# Redesigning a minibinder against orotate phosphoribosyltransferase

The target was orotate phosphoribosyltransferase from Yersinia pestis bv. Antiqua.

Target sequence: MKAYQREFIEFALNKQVLKFGEFTLKSGRISPYFFNAGLFNTGLDLAKLGRFYAAALMDCGVEFDLLFGPAYKGIPIATTTAVALAEHHERDVPYCFNRKEAKTHGEGGNLVGSPLQGRVMLVDDVITAGTAIRESMEIINAQGATLAGVMISLDRQERGRGEISAIQEVERDYHCKVIAIVTLNDVIRYLEDKPEMAEHLVAVRQYREQYGVTL

Starting minibinder: SYYSSEALQRRMMALLRELQSGRLSREEAREVIYEALPVLRAFMQQGAEAEDGGDDPDEVFFLNEFLAGLRAWMEANGMPEELAAFYAVIRR

The predicted pose of the binder on its target:
């Protein structure tokens, strides 16, 4: 586990974005942890988040030309990531995002920022459903661009209704890499070095055994 | 039936608010709880049947706030039969 990954977990715990406990999922599963990126909600939080996304993008080996942030959660993430790439990595990457609704009176522009062109890195907080990716793919394809990959905060490595995760379905269906700052396995590795969190480690390991995917 | 997730959430919140209002008799509160449980079941059924697994963070946050509120009310007001029915819905 890389230093920025450990630091991200600590940041998420400190902001209570990552919490351990008992969380009923809509599916009925009882998760021993919950991740809510909506709690990254100050200027300093966003600045730090952008630096973690930028670090992961510089580390991942995926070539891309532009960041795309789908409305709404992807917008602040794409913008703070672009800032961090420029300031900390000397990489001045264009960004683009969409409106959820078209402007009245026939404006065709649902897109804000740079022209959506080239190899697009789609940026969001998490992937919970294939429908959000399909909508973004429609936008990307309509502009003649291609999907380079998808960048998110956390990969739960948890199966859906079948044997694979929503993330694995996206990688299969769109022939792309999904990059996460951290995975559930990284969270487990983090907990292994924290004796004071031993009961959480046990709960998370048991959950992974029951619902985890094979890589 | 198939209501949108947002419609089910609005109905769940309205029922919980009505229950917490302090204006219901015990029998009226029982009726509200038994109306809420099928709505909760339908909301969770969407997650169990959905392609996405139903793990959207905003929906999970809402669900856990609703469950905590409903459970706390039933415990505070001594409604063990309703509490048992509640657990049957969420443990399925």
């Amino acid at each position: 586990m890389k230093a920025y990954q450990r630091e991200f977990i600590e940041f998420a715990l400190n902001k209570q974005v990552l919490k351990f406990g008992e969380f009923t999922l809509k599916s009925g599963r009882i998760s021993p942890y919950f991740f809510n990126a909506g709690l990254f909600n100050t200027g300093l939080d966003l600045a730090k988040l952008g630096r973690f996304y930028a670090a992961a993008l510089m580390d991942c080996g995926v070539e891309f030309d532009l960041l795309f942030g789908p409305a709404y959660k992807g917008i602040p993430i794409a913008t703070t990531t672009a800032v961090a790439l420029a300031e900390h990595h000397e990489r001045d990457v264009p960004y683009c995002f969409n409106r959820k609704e078209a402007k009245t009176h026939g404006e065709g522009g649902n897109l804000v920022g740079s022209p959506l062109q080239g190899r697009v890195m789609l940026v969001d907080d998490v992937i919970t459903a294939g429908t959000a990716i399909r909508e973004s793919m429609e936008i990307i394809n309509a502009q003649g661009a291609t999907l380079a990959g998808v960048m998110i905060s956390l990969d739960r490595q948890e199966r859906g209704r079948g044997e694979i995760s929503a993330i694995q379905e996206v990688e299969r269906d769109y022939h792309c890499k999904v990059i996460a700052i951290v995975t559930l396995n990284d969270v487990i590795r983090y907990l292994e070095d924290k004796p004071e969190m031993a009961e959480h480690l046990v709960a998370v390991r048991q959950y992974r055994e029951q619902y985890g995917v094979t890589l | 039936s198939y209501y949108s997730s947002e419609a089910l959430q609005r109905r769940m919140m309205a029922l919980l608010r009505e229950l917490q209002s302090g204006r219901l008799s015990r029998e009226e509160a029982r009726e509200v709880i038994y109306e809420a449980l099928p709505v909760l079941r339908a909301f969770m059924q969407q997650g169990a049947e959905a392609e996405d697994g139903g793990d959207d963070p905003d929906e999970v946050f809402f669900l856990n706030e609703f469950l905590a509120g409903l459970r706390a009310w039933m415990e505070a007001n001594g409604m063990p039969e309703e509490l048992a029915a509640f657990y049957a819905v969420i443990r399925r």

Every structure and effect reported here came from computational prediction of the interface, and none was measured.

## Step 1: F43M+L67V

F43M+L67V made predicted binding much weaker than in the starting design. Binder F43, in helix 2, had rested against target K26, and L67, in helix 3, against target T24. The variant could not be placed reliably on the target. Losing the ring or shortening the leucine might have been responsible, and the starting sequence remained the working design.

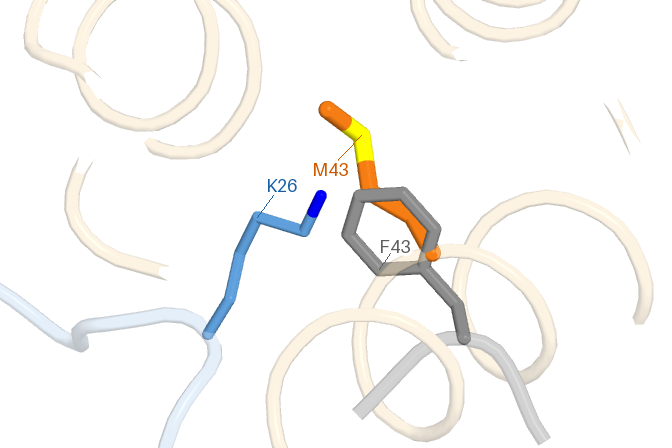
F43M near target K26, with the old side chain in gray, the new one in orange and target residues in blue. The close-ups each come from a single predicted structure, whose polar contacts are dashed; the text goes by what most predictions agree on, which may be fewer bonds.

## Step 2: S5W+P57S

S5W+P57S gave a far poorer predicted binder and was dropped. Binder S5, in helix 1, had only grazed target K26, while P57, in helix 3, had nestled against target F34, N36 and V126. No trustworthy bound structure emerged. Serine may have been too polar for that largely nonpolar patch, or tryptophan too bulky near K26.

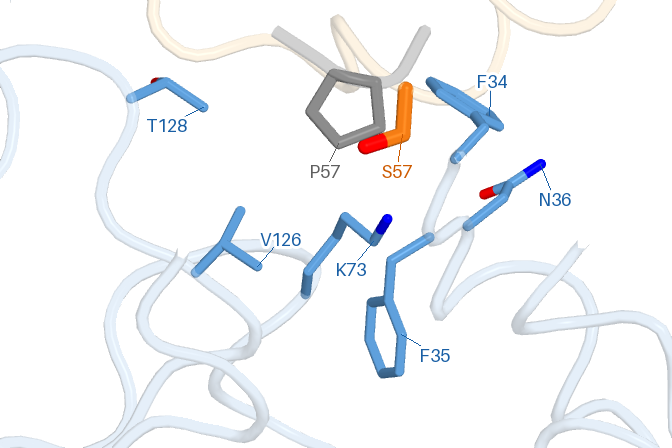
P57S with target F34, N36 and V126 among the surrounding residues.

## Step 3: M44T+L67N

M44T+L67N was predicted to be severely damaging. Binder M44, in helix 2, had lightly brushed target T24, L25, K26 and G28, and L67 had leaned on T24. Both swaps replaced hydrophobic side chains with smaller polar ones, and the binding position became uncertain. L67 had now changed in two rejected pairs, which cast suspicion on it without isolating its role.

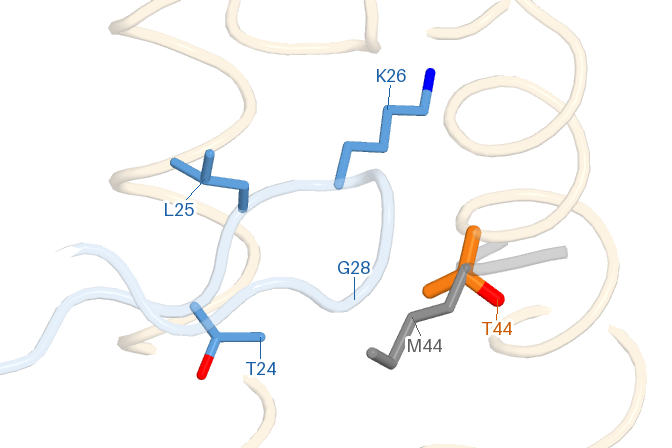
M44T beside target T24, L25, K26 and G28.

## Step 4: F43Q

With F43Q alone, predicted binding was much weaker, and the working design stood. The model again lacked a dependable placement. A phenyl ring can lie along a lysine's hydrocarbon chain and interact with its positive charge, and a flexible amide was presumably a poor substitute against target K26.

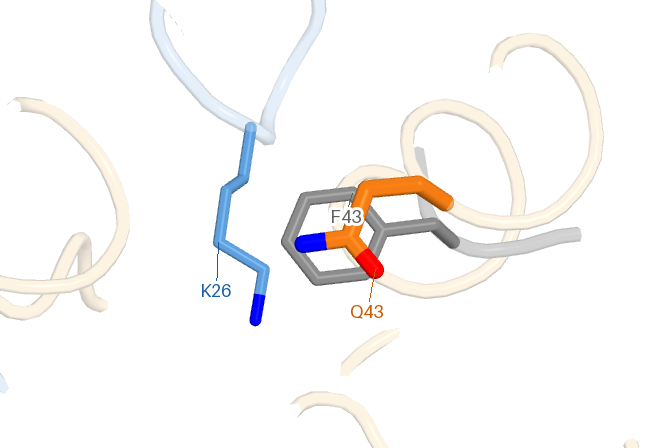
F43Q next to target K26.

## Step 5: D55N

D55N produced a better predicted binder and became the working design. Binder D55, in the loop between helices 2 and 3, had sat close to the similarly negative target E158. Neutral N55, almost the same shape, settled against target R156. Relief of charge repulsion probably explained the gain, which came despite the loss of a hydrogen bond from the binder's E49 backbone to target R161.

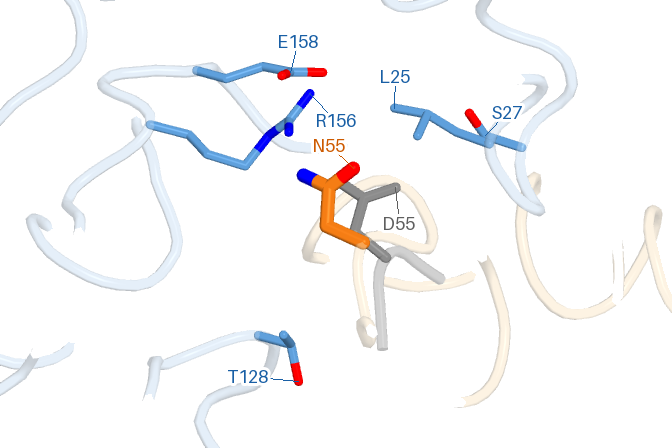
D55N among target residues including R156 and E158.

## Step 6: G54D+N64W

Predicted binding fell sharply with G54D+N64W, which was discarded. In the binder's loop, D54 formed a salt bridge with target K26 in place of glycine's backbone-to-backbone hydrogen bond, and neighboring G53 lost its bond to target S27. In helix 3, N64 had touched target F23 and T24 and hydrogen-bonded to the T24 backbone, whereas W64 found no consistent partner. One salt bridge apparently could not repay these combined losses.

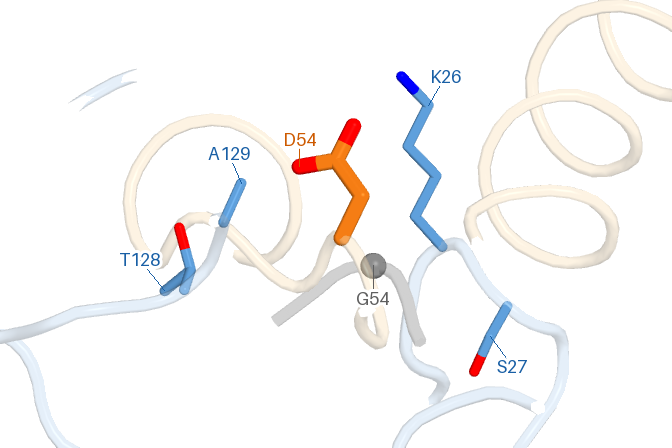
G54D with target K26, S27, T128 and A129.

## Step 7: F43Y

F43Y was predicted to be tolerated, with about the same result as the working design, which kept phenylalanine. Binder Y43 lay against target K26 just as F43 had. Set beside the glutamine result, this suggested that the aromatic ring mattered and an added hydroxyl made little difference.

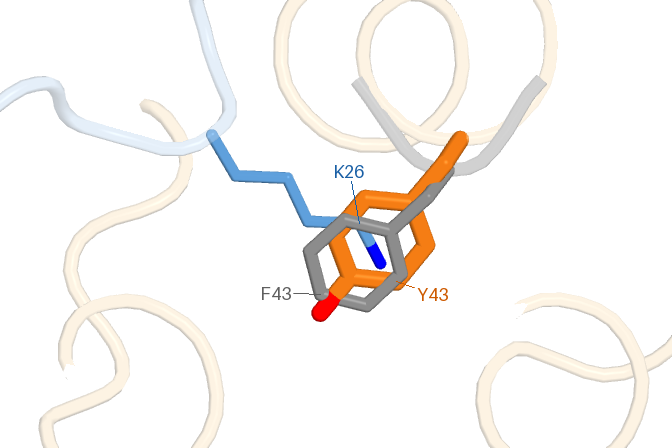
F43Y alongside target K26.

## Step 8: F61L

Predicted binding was stronger with F61L, and the swap was carried forward. Both residues at this helix 3 position packed against target F34. Elsewhere, binder E51 gained a hydrogen bond to the backbone of target G130, and N55 reached target L25. The smaller leucine may have let the binder seat differently, although its own contact did not explain the improvement.

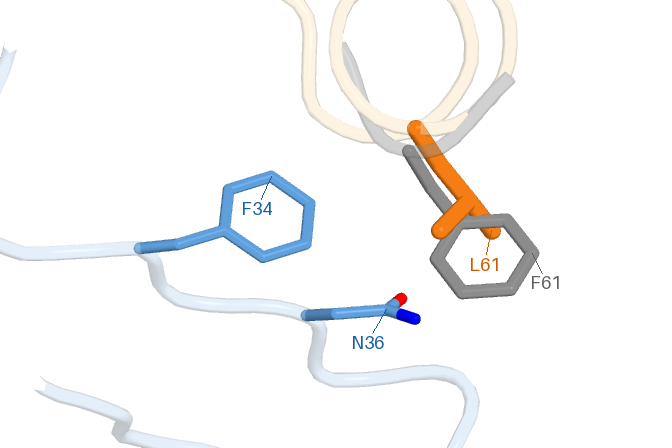
F61L near target F34 and N36.

## Step 9: R10A+E51P

R10A+E51P was predicted to be advantageous, and both swaps entered the working design. Binder position 10, in helix 1, had no lasting target contact before or after. In the loop, E51 had bonded to target G130 but lay near the like charge of target E169. P51 instead packed on target A129 and made backbone-to-backbone hydrogen bonds with G160 and A166. Binder D52 gained packing and a hydrogen bond at target A129, while N55 left L25. A neutral, stiffer loop was a plausible explanation, but a contribution from R10A could not be excluded.

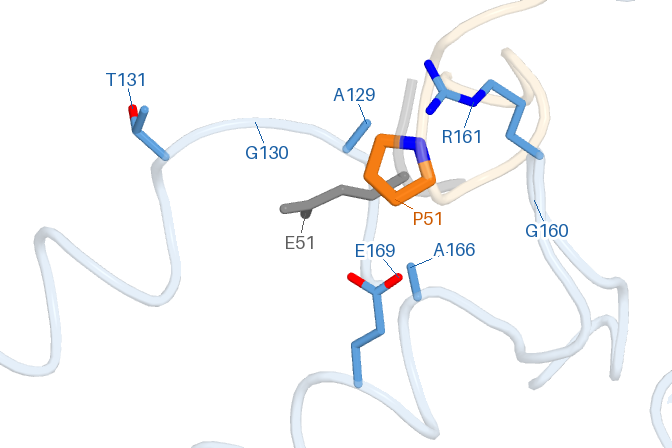
E51P with target residues including A129, G160, A166 and E169.

## Step 10: E49R

E49R yielded a poorer predicted binder and was not kept. Binder E49, at the end of helix 2, had scarcely reached target R161. R49 hydrogen-bonded to it through its backbone, but binder P51 lost its backbone bond with target G160. The new contact may have cost the loop a more useful one.

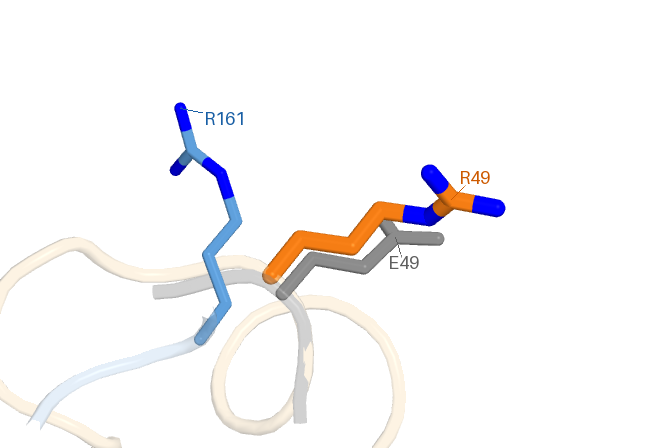
E49R beside target R161.

## Step 11: D52Q+D58Y

D52Q+D58Y was predicted to be highly damaging and was rejected. Binder D52 had packed on target T128 and A129 and bonded to the A129 backbone, whereas Q52 moved to G160 and A166. In helix 3, D58's salt bridge with target K73 gave way to a glancing contact between Y58 and target G38. Binder P51 shifted from target A129 onto G160 and R161, losing its G160 hydrogen bond, and G53 released target S27. Both the displaced loop and the missing charge pair could have contributed.

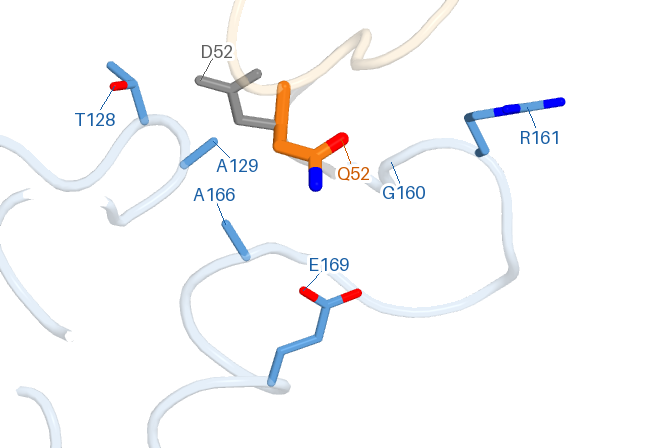
D52Q among target residues including T128, A129, G160 and A166.

## Step 12: D56N

Predicted binding was essentially unchanged by D56N, so aspartate stayed. Both versions of this binder loop residue rested on target T128. Unlike D55, D56 had shown no repulsive pairing to relieve, which might explain why the same chemical change brought no gain.

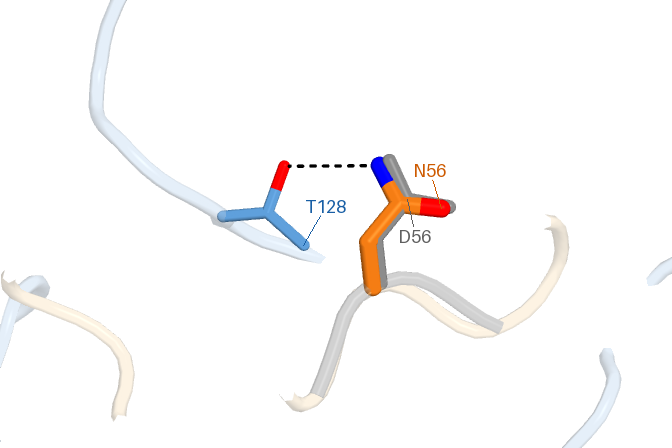
D56N against target T128.

## Step 13: F43Y+A48N

F43Y+A48N was predicted to be neutral and was not adopted. Binder Y43 again preserved the packing on target K26. In helix 2, N48 only skimmed target K26, S27 and R161, as alanine had, so its amide seemed to add nothing useful.

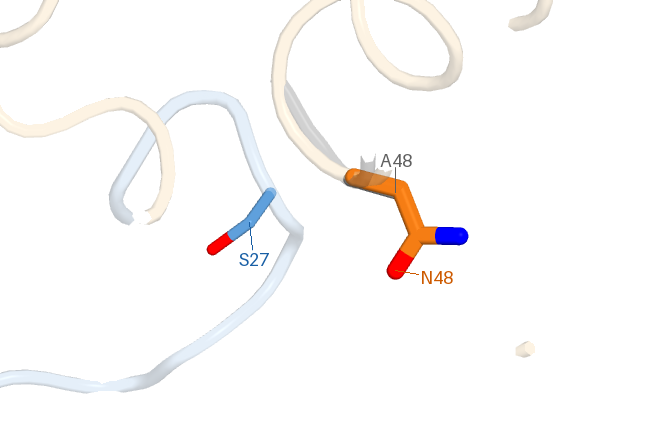
A48N near target S27.

## Step 14: G54Y+N64W

G54Y+N64W made a poorer predicted binder than the working design and was set aside. This time binder W64 packed on target F23 and F34 and kept the hydrogen bond to the T24 backbone. Y54, however, made only faint contacts in place of glycine's backbone bond with target K26. Binder P51 and D52 also lost contacts at target A129 and T128. The loop may have needed glycine's conformational freedom, but both G54 variants also carried N64W, so the effects could not be separated.

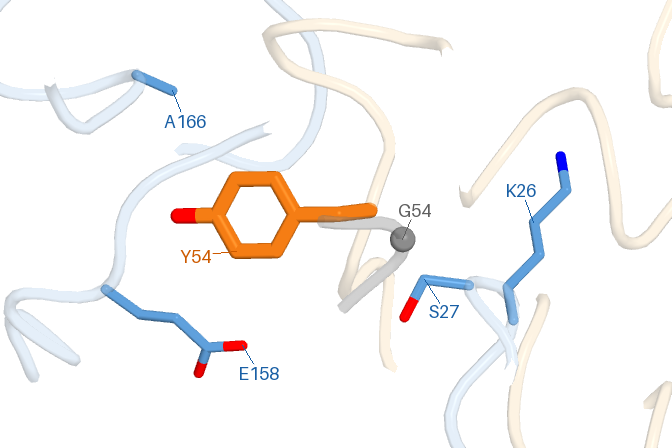
G54Y with target K26, S27, E158 and A166.

## Step 15: F43R

F43R weakened predicted binding greatly, and phenylalanine was retained. Binder R43 still packed on target K26 but put two positive charges together. Binder L63 gained contact with that lysine, while S5 lost a hydrogen bond it had by then formed with it. Repulsion probably compounded the loss of the ring, since only aromatic residues had preserved predicted binding at position 43.

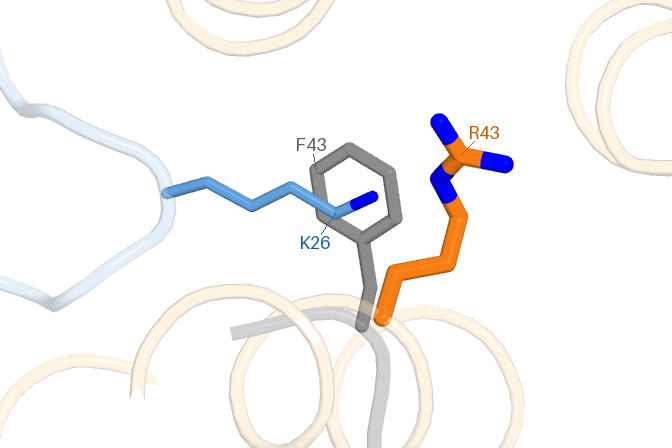
F43R next to target K26.

## Step 16: P51D

P51D was predicted to be damaging, so proline stayed. Binder D51 made a salt bridge with target R161 but gave up the A129 packing and the backbone bonds with G160 and A166. Like the original glutamate, it also put a negative charge near target E169. This single swap supported the inference that proline suited the site better than an acid.

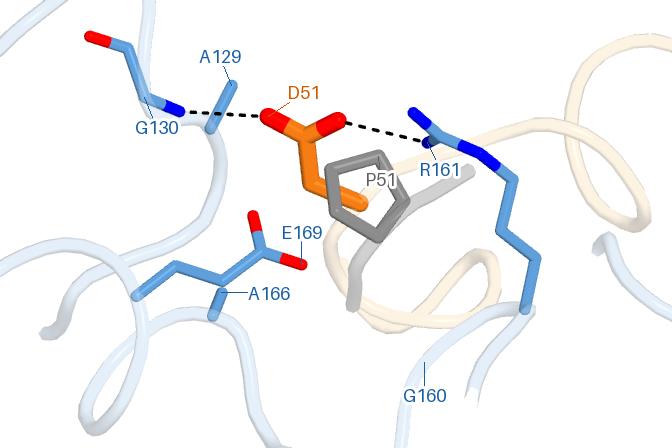
P51D with target residues including A129, R161 and E169.

## Step 17: D52Q

On its own, D52Q gave weaker predicted binding and was left out. Binder Q52 made only slight contacts around target T128 and A129, without aspartate's hydrogen bond. Binder P51 lost its A129 packing and G160 bond, and N55 moved from target R156 to L25. The short aspartate seemed to hold the surrounding loop in place. The larger drop in step 11 implied that D58Y had done further harm, probably by removing the salt bridge with target K73.

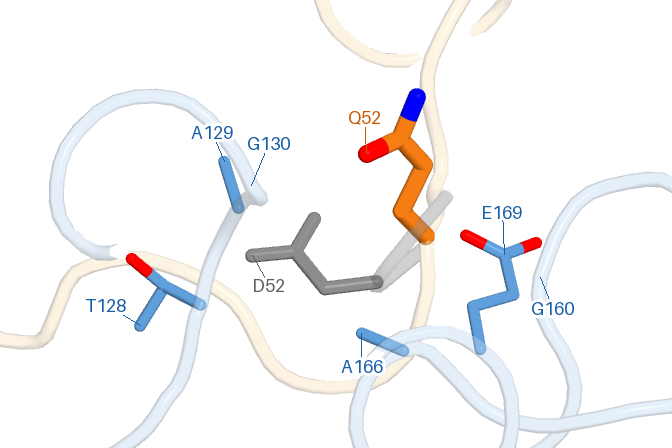
D52Q near target residues including T128, A129 and G130.

## Step 18: Q46V

The Q46V variant was a poorer predicted binder and was not taken forward. Binder Q46, in helix 2, had hydrogen-bonded to target K26, which the short, nonpolar valine could not do. Binder M44 and L63 gained packing on K26, but S5 lost its bond to it, and P51 and D52 lost contacts with target G160 and A129, respectively. Hydrophobic contact apparently could not replace the lysine's polar partners.

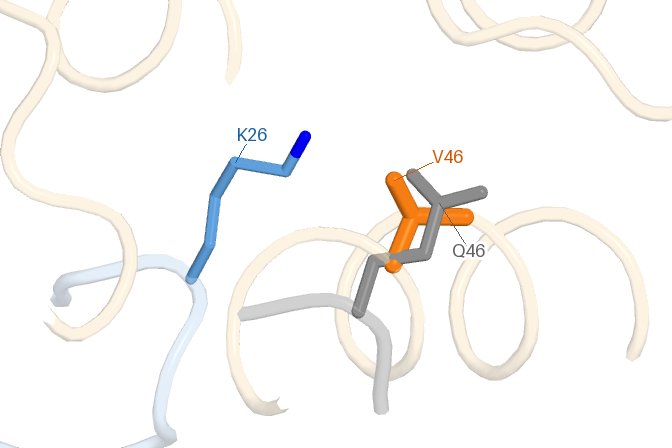
Q46V beside target K26.

## The final design

The best design was the one from step 9, carrying R10A+E51P+D55N+F61L. Its predicted binding was far stronger than that of the starting design, and its interface was modelled with confidence.

Final minibinder: SYYSSEALQARMMALLRELQSGRLSREEAREVIYEALPVLRAFMQQGAEAPDGGNDPDEVLFLNEFLAGLRAWMEANGMPEELAAFYAVIRR

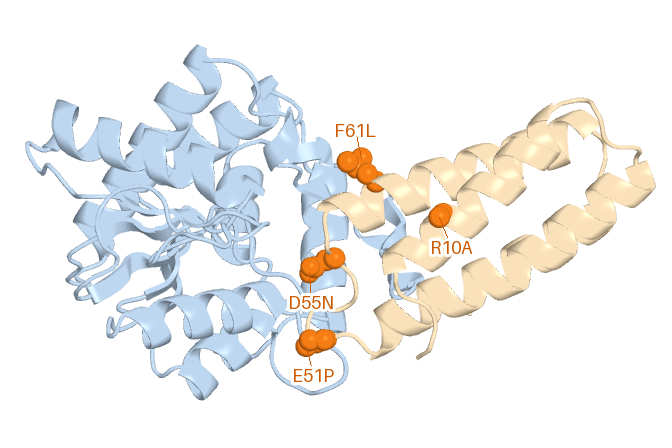
The final complex, with the target in pale blue, the binder in pale orange and side chains that differ from the start as orange spheres.

## What the predictions favored

Target K26 was a focus of the modelled interface. The predictions favored surrounding it with an aromatic ring at binder position 43 and a hydrogen-bonding side chain at 46, alongside S5, the E59 salt bridge and the G54 backbone. Glutamine or arginine at 43 and valine at 46 were choices to avoid.

In the binder's loop, the predictions favored proline at 51, a short aspartate at 52 against target T128 and A129, and neutral asparagine at 55. Position 56 accepted either aspartate or asparagine. Acids near target E158 or E169 were disfavored, and new salt bridges did not compensate when backbone hydrogen bonds were lost.

Along binder helix 3, P57, V60 and L61 gave nonpolar cover to target F34, with leucine preferred over phenylalanine at 61. L63, N64 and L67 met target T24, and the predictions favored keeping D58 opposite target K73. Keeping G54, P57, N64 and L67 looked prudent too, although each had been changed only as part of a pair.